Side-chain substitutions in a minibinder for shikimate kinase

A tyrosine flanked by an arginine and a lysine sits on a loop of bacterial shikimate kinase, close to a helix that mixes hydrophobic and charged side chains. This surface was the target for a 63-residue helical minibinder. All structures here were modelled, and every effect on binding was computed rather than measured.

Target sequence: MHNQHKNSNHKIIYLIGKPGIGKYTISQELSKFGYVICDNHLINNPILSLLPYDGLSSVPESIWSTIAHIRHVVYNFIEQEAYNSYVLTNVLYEVETDQLIYQAVEQMAEKRKSLYIPVKLSISEKEHVKRIVNPSRKIRYKSINPEDVYIKYKLIEISHPNLLELDVTTRSAKESAETIVRHISCLQ

Starting binder: MNVEEYMYKLAQLILEDNDEESEKTGEEFRKYSKKNYPKASLGIEPDMTPAELVIWIAEQFFN

The predicted pose of the binder on its target:
Amino acid sequence: MHNQHKNSNHKIIYLIGKPGIGKYTISQELSKFGYVICDNHLINNPILSLLPYDGLSSVPESIWSTIAHIRHVVYNFIEQEAYNSYVLTNVLYEVETDQLIYQAVEQMAEKRKSLYIPVKLSISEKEHVKRIVNPSRKIRYKSINPEDVYIKYKLIEISHPNLLELDVTTRSAKESAETIVRHISCLQ
Amino acid sequence: MNVEEYMYKLAQLILEDNDEESEKTGEEFRKYSKKNYPKASLGIEPDMTPAELVIWIAEQFFN
Repeated sequence: MHNQHKNSNHKIIYLIGKPGIGKYTISQELSKFGYVICDNHLINNPILSLLPYDGLSSVPESIWSTIAHIRHVVYNFIEQEAYNSYVLTNVLYEVETDQLIYQAVEQMAEKRKSLYIPVKLSISEKEHVKRIVNPSRKIRYKSINPEDVYIKYKLIEISHPNLLELDVTTRSAKESAETIVRHISCLQ
Repeated sequence: MNVEEYMYKLAQLILEDNDEESEKTGEEFRKYSKKNYPKASLGIEPDMTPAELVIWIAEQFFN
């Protein structure tokens, strides 16, 4: 008989913030604490990397539908796996499609019986510009330009009791990850 | 110049506190975007600052 190690203390962190704020580098620091990274590029790139887009040309709606199916497959795997702790990342605006994505992650964490920690990142405008163009922390570009996202949007509102709102203006990625880990130990 | 080059130039001018050149470059980017990407440029609001333009460009390339 083969016994599988069970982890009754698995967690789902959802890092939410604008592009270039440092979500991936924070995820890398969190991985040193045992979190498996599932960033949003992992979900989008199987399809988007096949397309010859120039950054501002629109992506057909059928492509976004295909990406949505991949997203559901990945989230269903994480839900059923129920062993690892994960850090997921995304840019989620206050629009219906992004609200549904947020709810899918929150519901996946609930069905897994994971401790769920949404983290909403903020940054000063000048530091944000600096991080966007920093060669060592360059954001990962891809051609995602659907017609409806050209409007300046506000990040999604989150009302979860475990929500951490984290200003990263004066924090390194390491300091941000350590702050998140401390927040989580206070929840337990 | 392409969209990425505009983003880097704007960011450099902002970080140098060169307000006059960053505003000028922002207007050049608006004209460039309207000509080359008429649908995308509808998302550029008339009151966006050069810093807001940099962030807006990054939002179009990364999600």

In the starting model, the binder's first and fourth helices lay against Val129, Ile132 and Val133 of the target, and its C-terminal end reached that tyrosine, Tyr141. Each variant was made from, and compared with, the best design so far, called the parent sequence.

Changing Ala11 to Val in the first helix, along with Asp17 to Leu in the following loop, gave a variant predicted to bind far worse. Ala11 had rested on target Val133, and Asp17 had formed a salt bridge with target Lys126. The variant could not be placed reliably on the target. Crowding at position 11 or the lost charge pair could have been responsible.

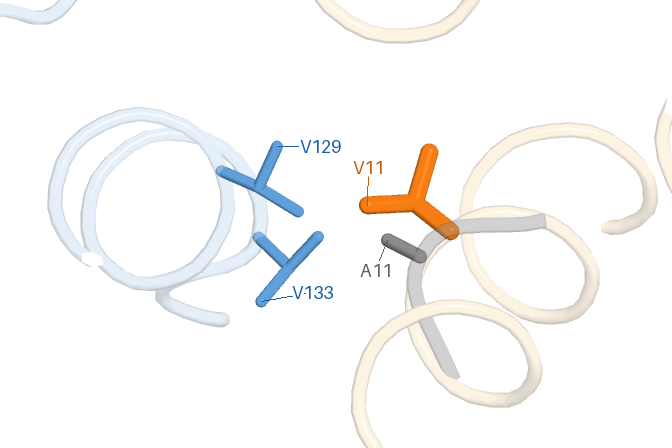
Ala11 to Val near target Val129 and Val133, with the old side chain in gray, the new one in orange and target residues in blue. The close-ups each come from a single predicted structure, whose polar contacts are dashed; only those that persist from model to model count as bonds in the text.

Phe61 to His, at the end of the fourth helix, ranked about level with the parent sequence and was not kept. Phenylalanine had leaned on target Tyr141 and shared a backbone hydrogen bond with target Lys142, whereas histidine only grazed them. The contacts did not explain why the ranking held.

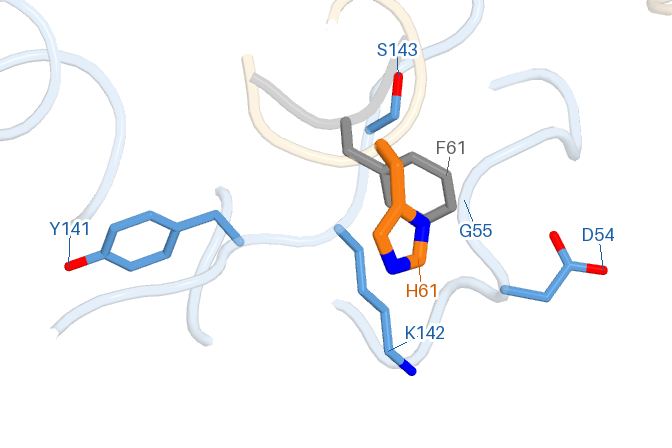
Phe61 to His, with target Gly55, Tyr141 and Lys142.

Ile14 to Val, in the first helix, came out ahead in the prediction and was carried forward. Isoleucine had pressed against target Val129, while valine, one carbon smaller, just brushed it and target Lys126. The binder's Leu15 and Ile55 now reached Val129, and its Tyr8 met target Ile139, so the smaller side chain may have let its neighbours settle closer.

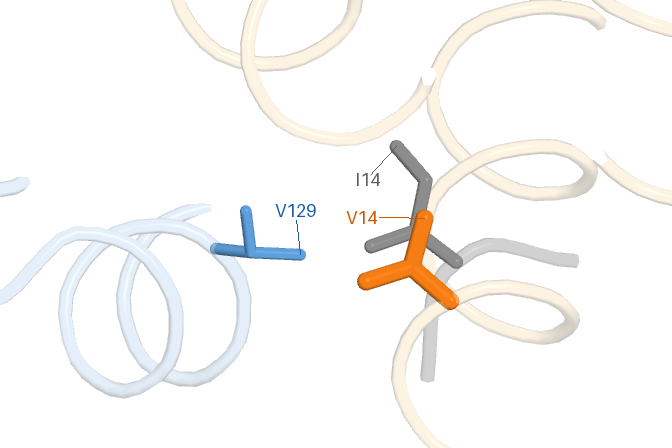
Ile14 to Val beside target Val129.

Phe62 to Val, in the binder's tail, left predicted binding essentially unchanged, so phenylalanine stayed. The ring had lain against target Ile139 and Tyr141, which valine only skimmed. The backbone of binder Asn63 also lost a hydrogen bond to target Arg137, and it was unclear why these losses cost so little.

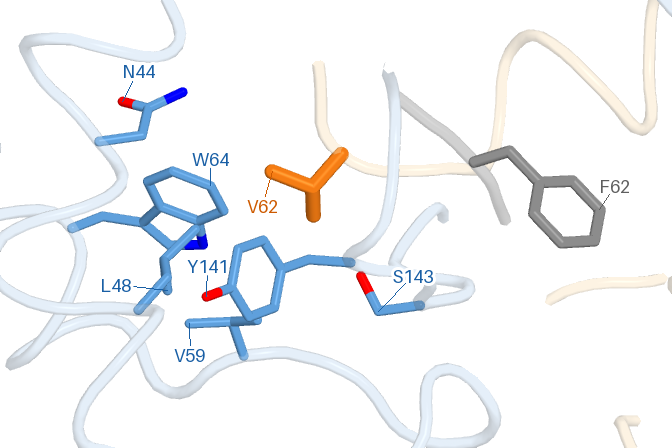
Phe62 to Val, with the old binder laid onto the new pose, near target Asn44, Leu48, Trp64 and Tyr141.

A variant combining Ala11 to Leu with Gln60 to Lys ranked far lower. In the parent sequence, Ala11 sat against target Val133 and Gln60, in the fourth helix, lightly touched target Lys142. No dependable binding arrangement emerged for the variant. Both enlargements of Ala11 had now fared badly, suggesting limited room, although each came with a second substitution that could have been at fault.

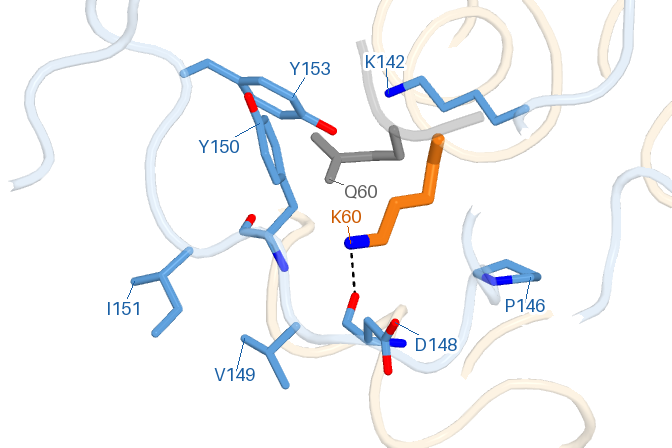
Gln60 to Lys among target Lys142, Pro146, Val149 and Ile151.

Tyr37 to Leu, in the loop before the third helix, made little difference to the ranking and was set aside. Tyrosine had no consistent partner in this parent sequence, while leucine found target Ile144 and Pro146. That hydrophobic gain may have been offset in the tail, where binder Asn63 lost its backbone hydrogen bonds to target Arg137 and Arg140.

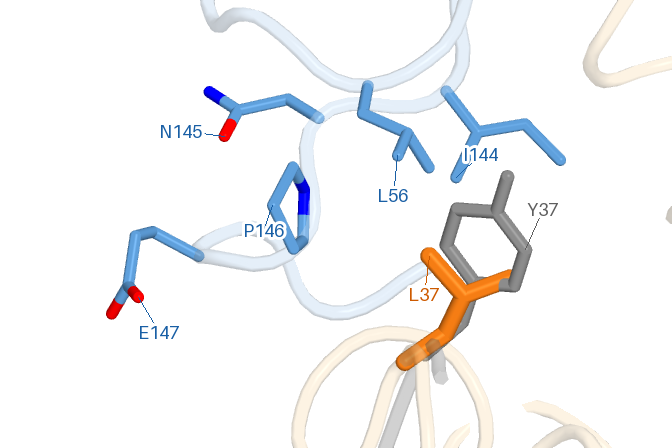
Tyr37 to Leu, with target Leu56, Ile144, Pro146 and Glu147.

With Pro38 to Asn in the same loop and Leu42 to Tyr in the third helix, the design was expected to be a weaker binder. Neither position held a steady contact with the target before or after, so the interface offered no explanation. Losing a rigid proline or adding a bulky ring might have disturbed the binder's own shape.

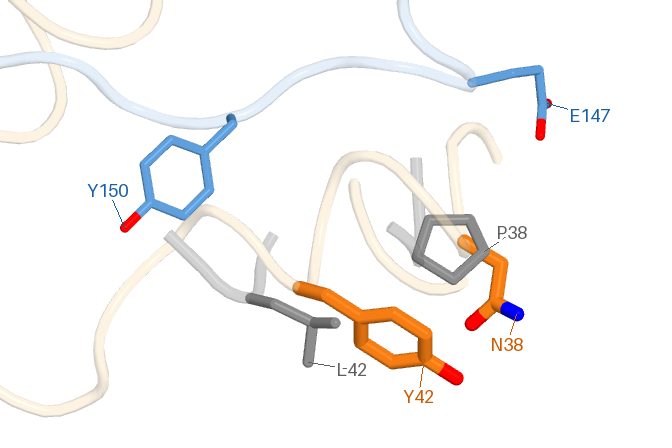
Pro38 to Asn and Leu42 to Tyr, with target Glu147 and Tyr150.

Glu4 to Lys, early in the first helix, was predicted to bind better and joined Val14 in the parent sequence. Glutamate had grazed target Tyr141, and lysine did little more, brushing Tyr141 and Ile139. Elsewhere, the backbone of binder Ala40 gained a hydrogen bond to target Glu147, and binder Gln60 gained one to the backbone of target Pro146. The charge reversal may therefore have acted indirectly, by adjusting how the binder sat.

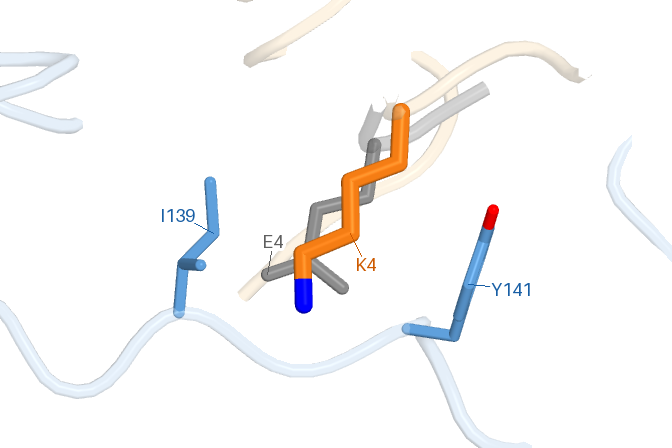
Glu4 to Lys near target Ile139 and Tyr141.

Phe62 to Glu came out far behind in the prediction. The ring had covered target Ile139, Arg140 and Tyr141, while glutamate met target Pro19 and formed a salt bridge with target Arg137. The binder shifted, and its Tyr37 and Lys39 let go of target Pro146 and Glu147. Since valine had been tolerated earlier, the trouble probably lay more in adding a charge than in removing the ring.

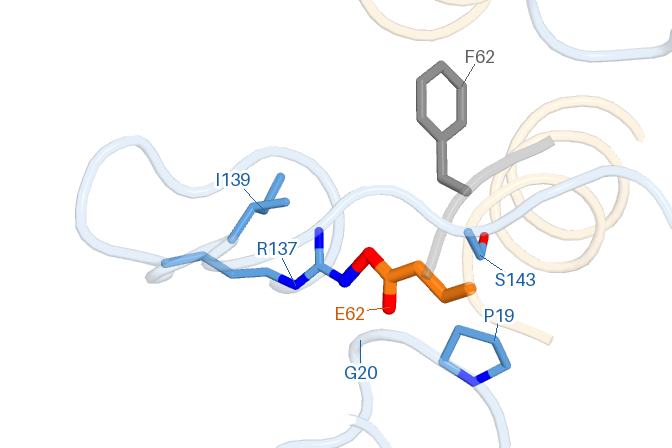
Phe62 to Glu, with the old binder laid onto the new pose, near target Pro19, Arg137 and Ile139.

Lys9 to Arg in the first helix, paired with Asn63 to Asp at the C-terminus, ranked higher, and both substitutions were kept. Position 9 had no regular target partner with either residue. Asp63 preserved the asparagine's backbone hydrogen bonds to target Arg137 and Arg140 and its contact with target Lys142, but no longer rested on target His41. A negative charge plausibly suited this basic loop, though neither substitution was tested alone.

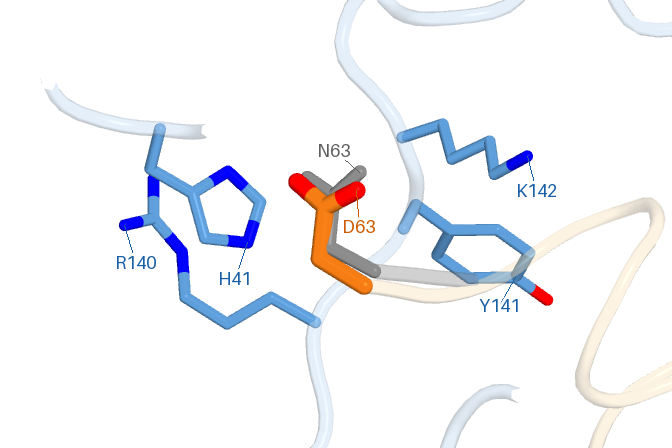
Asn63 to Asp, with target His41, Arg140, Tyr141 and Lys142.

Phe61 to Met was expected to give a much weaker binder. By now the phenylalanine lay against target Pro146 while keeping its backbone hydrogen bond with target Lys142. Methionine held neither contact and only grazed target Arg140, and the binder moved, parting its Met7 from target Ile139. A flexible chain may have been a poor stand-in for a flat ring against proline.

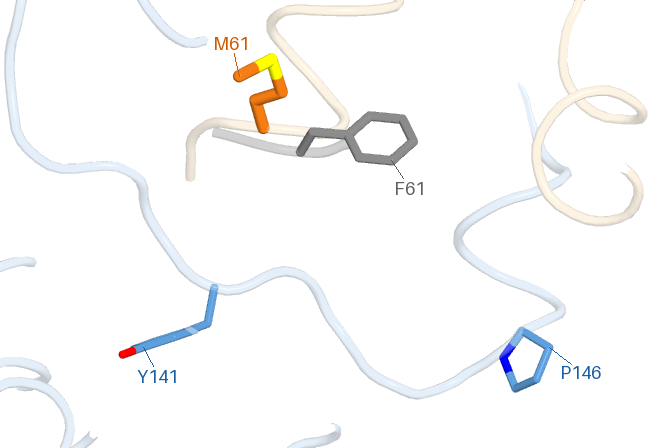
Phe61 to Met beside target Tyr141 and Pro146.

The Gln60 to Leu variant was predicted to bind worse. Glutamine had hydrogen-bonded to the target backbone at Pro146, Val149 and Ile151. Leucine touched the same residues, but its side chain had no polar group to offer them, which probably accounted for the drop.

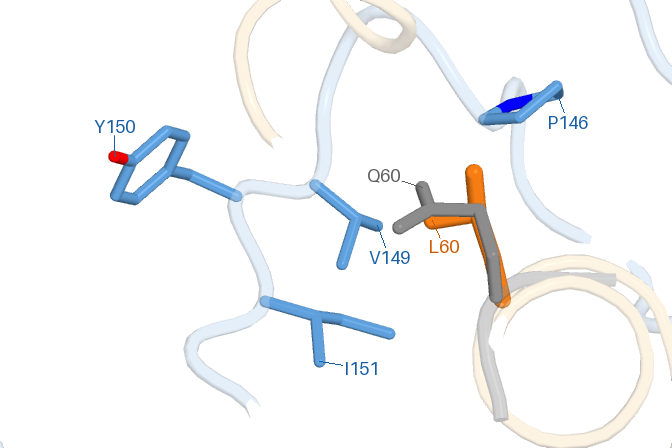
Gln60 to Leu among target Pro146, Val149, Tyr150 and Ile151.

Ile55 to Val together with Phe61 to Tyr, both in the fourth helix, ranked far lower. The shorter valine kept isoleucine's contacts with target His128 and Ile132 but lost target Glu125. Tyrosine retained the backbone hydrogen bond with target Lys142 but left target Pro146. Either loss could have mattered.

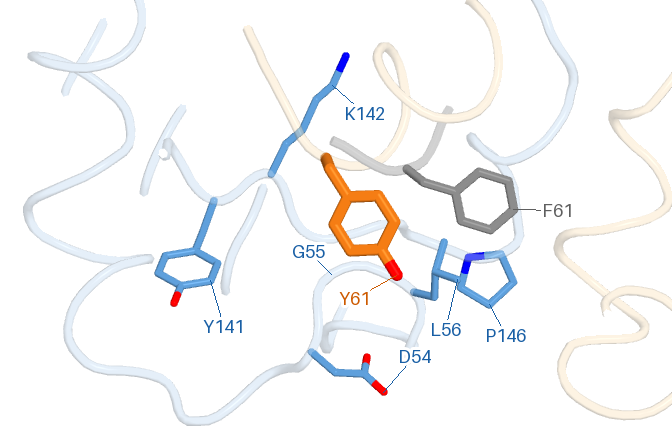
Phe61 to Tyr, with target Tyr141, Lys142 and Pro146.

Phe61 to Tyr alone also came out far behind in the prediction, so a large drop did not require Val55. The backbone bond to target Lys142 survived, but the ring moved from target Pro146 to Ile144, and binder Lys39 and Ala40 lost their hydrogen bonds to target Glu147. The added hydroxyl may not have fitted where phenylalanine sat. The smaller histidine ring had been tolerated, though in an earlier parent sequence without the Pro146 contact.

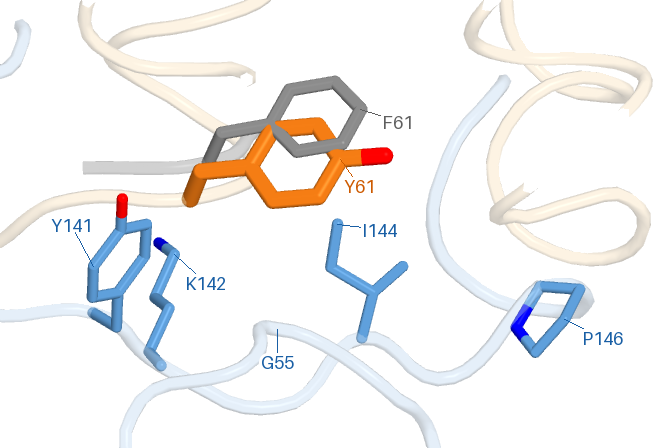
Phe61 to Tyr near target Lys142, Ile144 and Pro146.

Asp17 to Trp was predicted to bind much worse. Tryptophan lay along target Lys126 but could not replace the aspartate's salt bridge with it. The binder shifted, separating its Met7 from target Ile139 and its Lys39 from target Glu147. Together with the earlier variant containing Leu17, this suggested that the charge pair helped hold the binder in place.

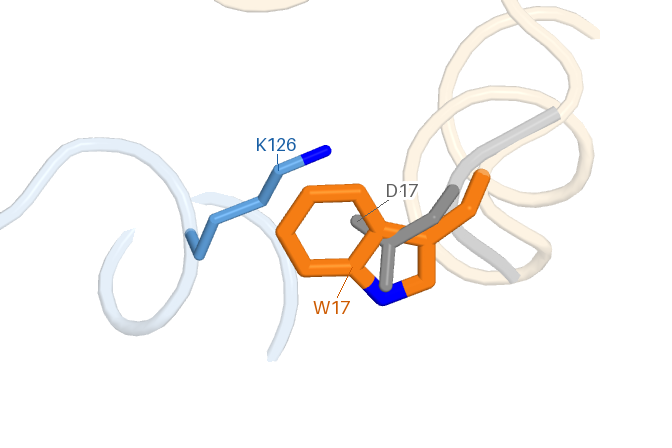
Asp17 to Trp beside target Lys126.

The best design carried Glu4 to Lys, Lys9 to Arg, Ile14 to Val and Asn63 to Asp. It ranked far higher than the start, and its interface was predicted with confidence.

Final binder: MNVKEYMYRLAQLVLEDNDEESEKTGEEFRKYSKKNYPKASLGIEPDMTPAELVIWIAEQFFD

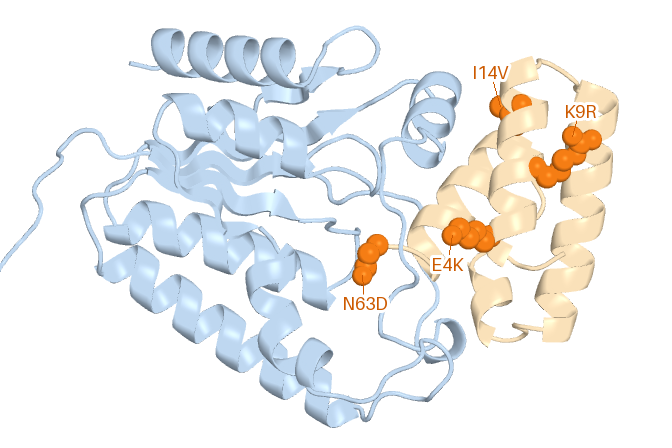
The whole final complex, with the target in pale blue, the binder in pale orange and side chains that differ from the start as orange spheres.

The predictions favored a binder that covered target Val129, Ile132 and Val133 with a hydrophobic face, built from Met7, Tyr8, Ala11, Val14, Leu15, Val54, Ile55 and Ala58. Modest size seemed to suit that face: valine outranked isoleucine at 14, and larger residues at 11 appeared only in poorly ranked double variants. Around it, the preferred binder had aspartate at 17 to pair with target Lys126, glutamine at 60 to hydrogen-bond to the target backbone, phenylalanine at 61 against target Pro146, and a nonpolar residue at 62 near target Ile139 and Tyr141. Lysine at binder position 4 and the combination of Arg9 and Asp63 were also favored, for less certain reasons.

The predictions argued against glutamate at 62, methionine or tyrosine at 61, and trading the polar contacts at 17 and 60 for hydrophobic bulk. Several of the largest drops came with lost contacts well away from the substitution, so a new local contact was best judged alongside the rest of the interface.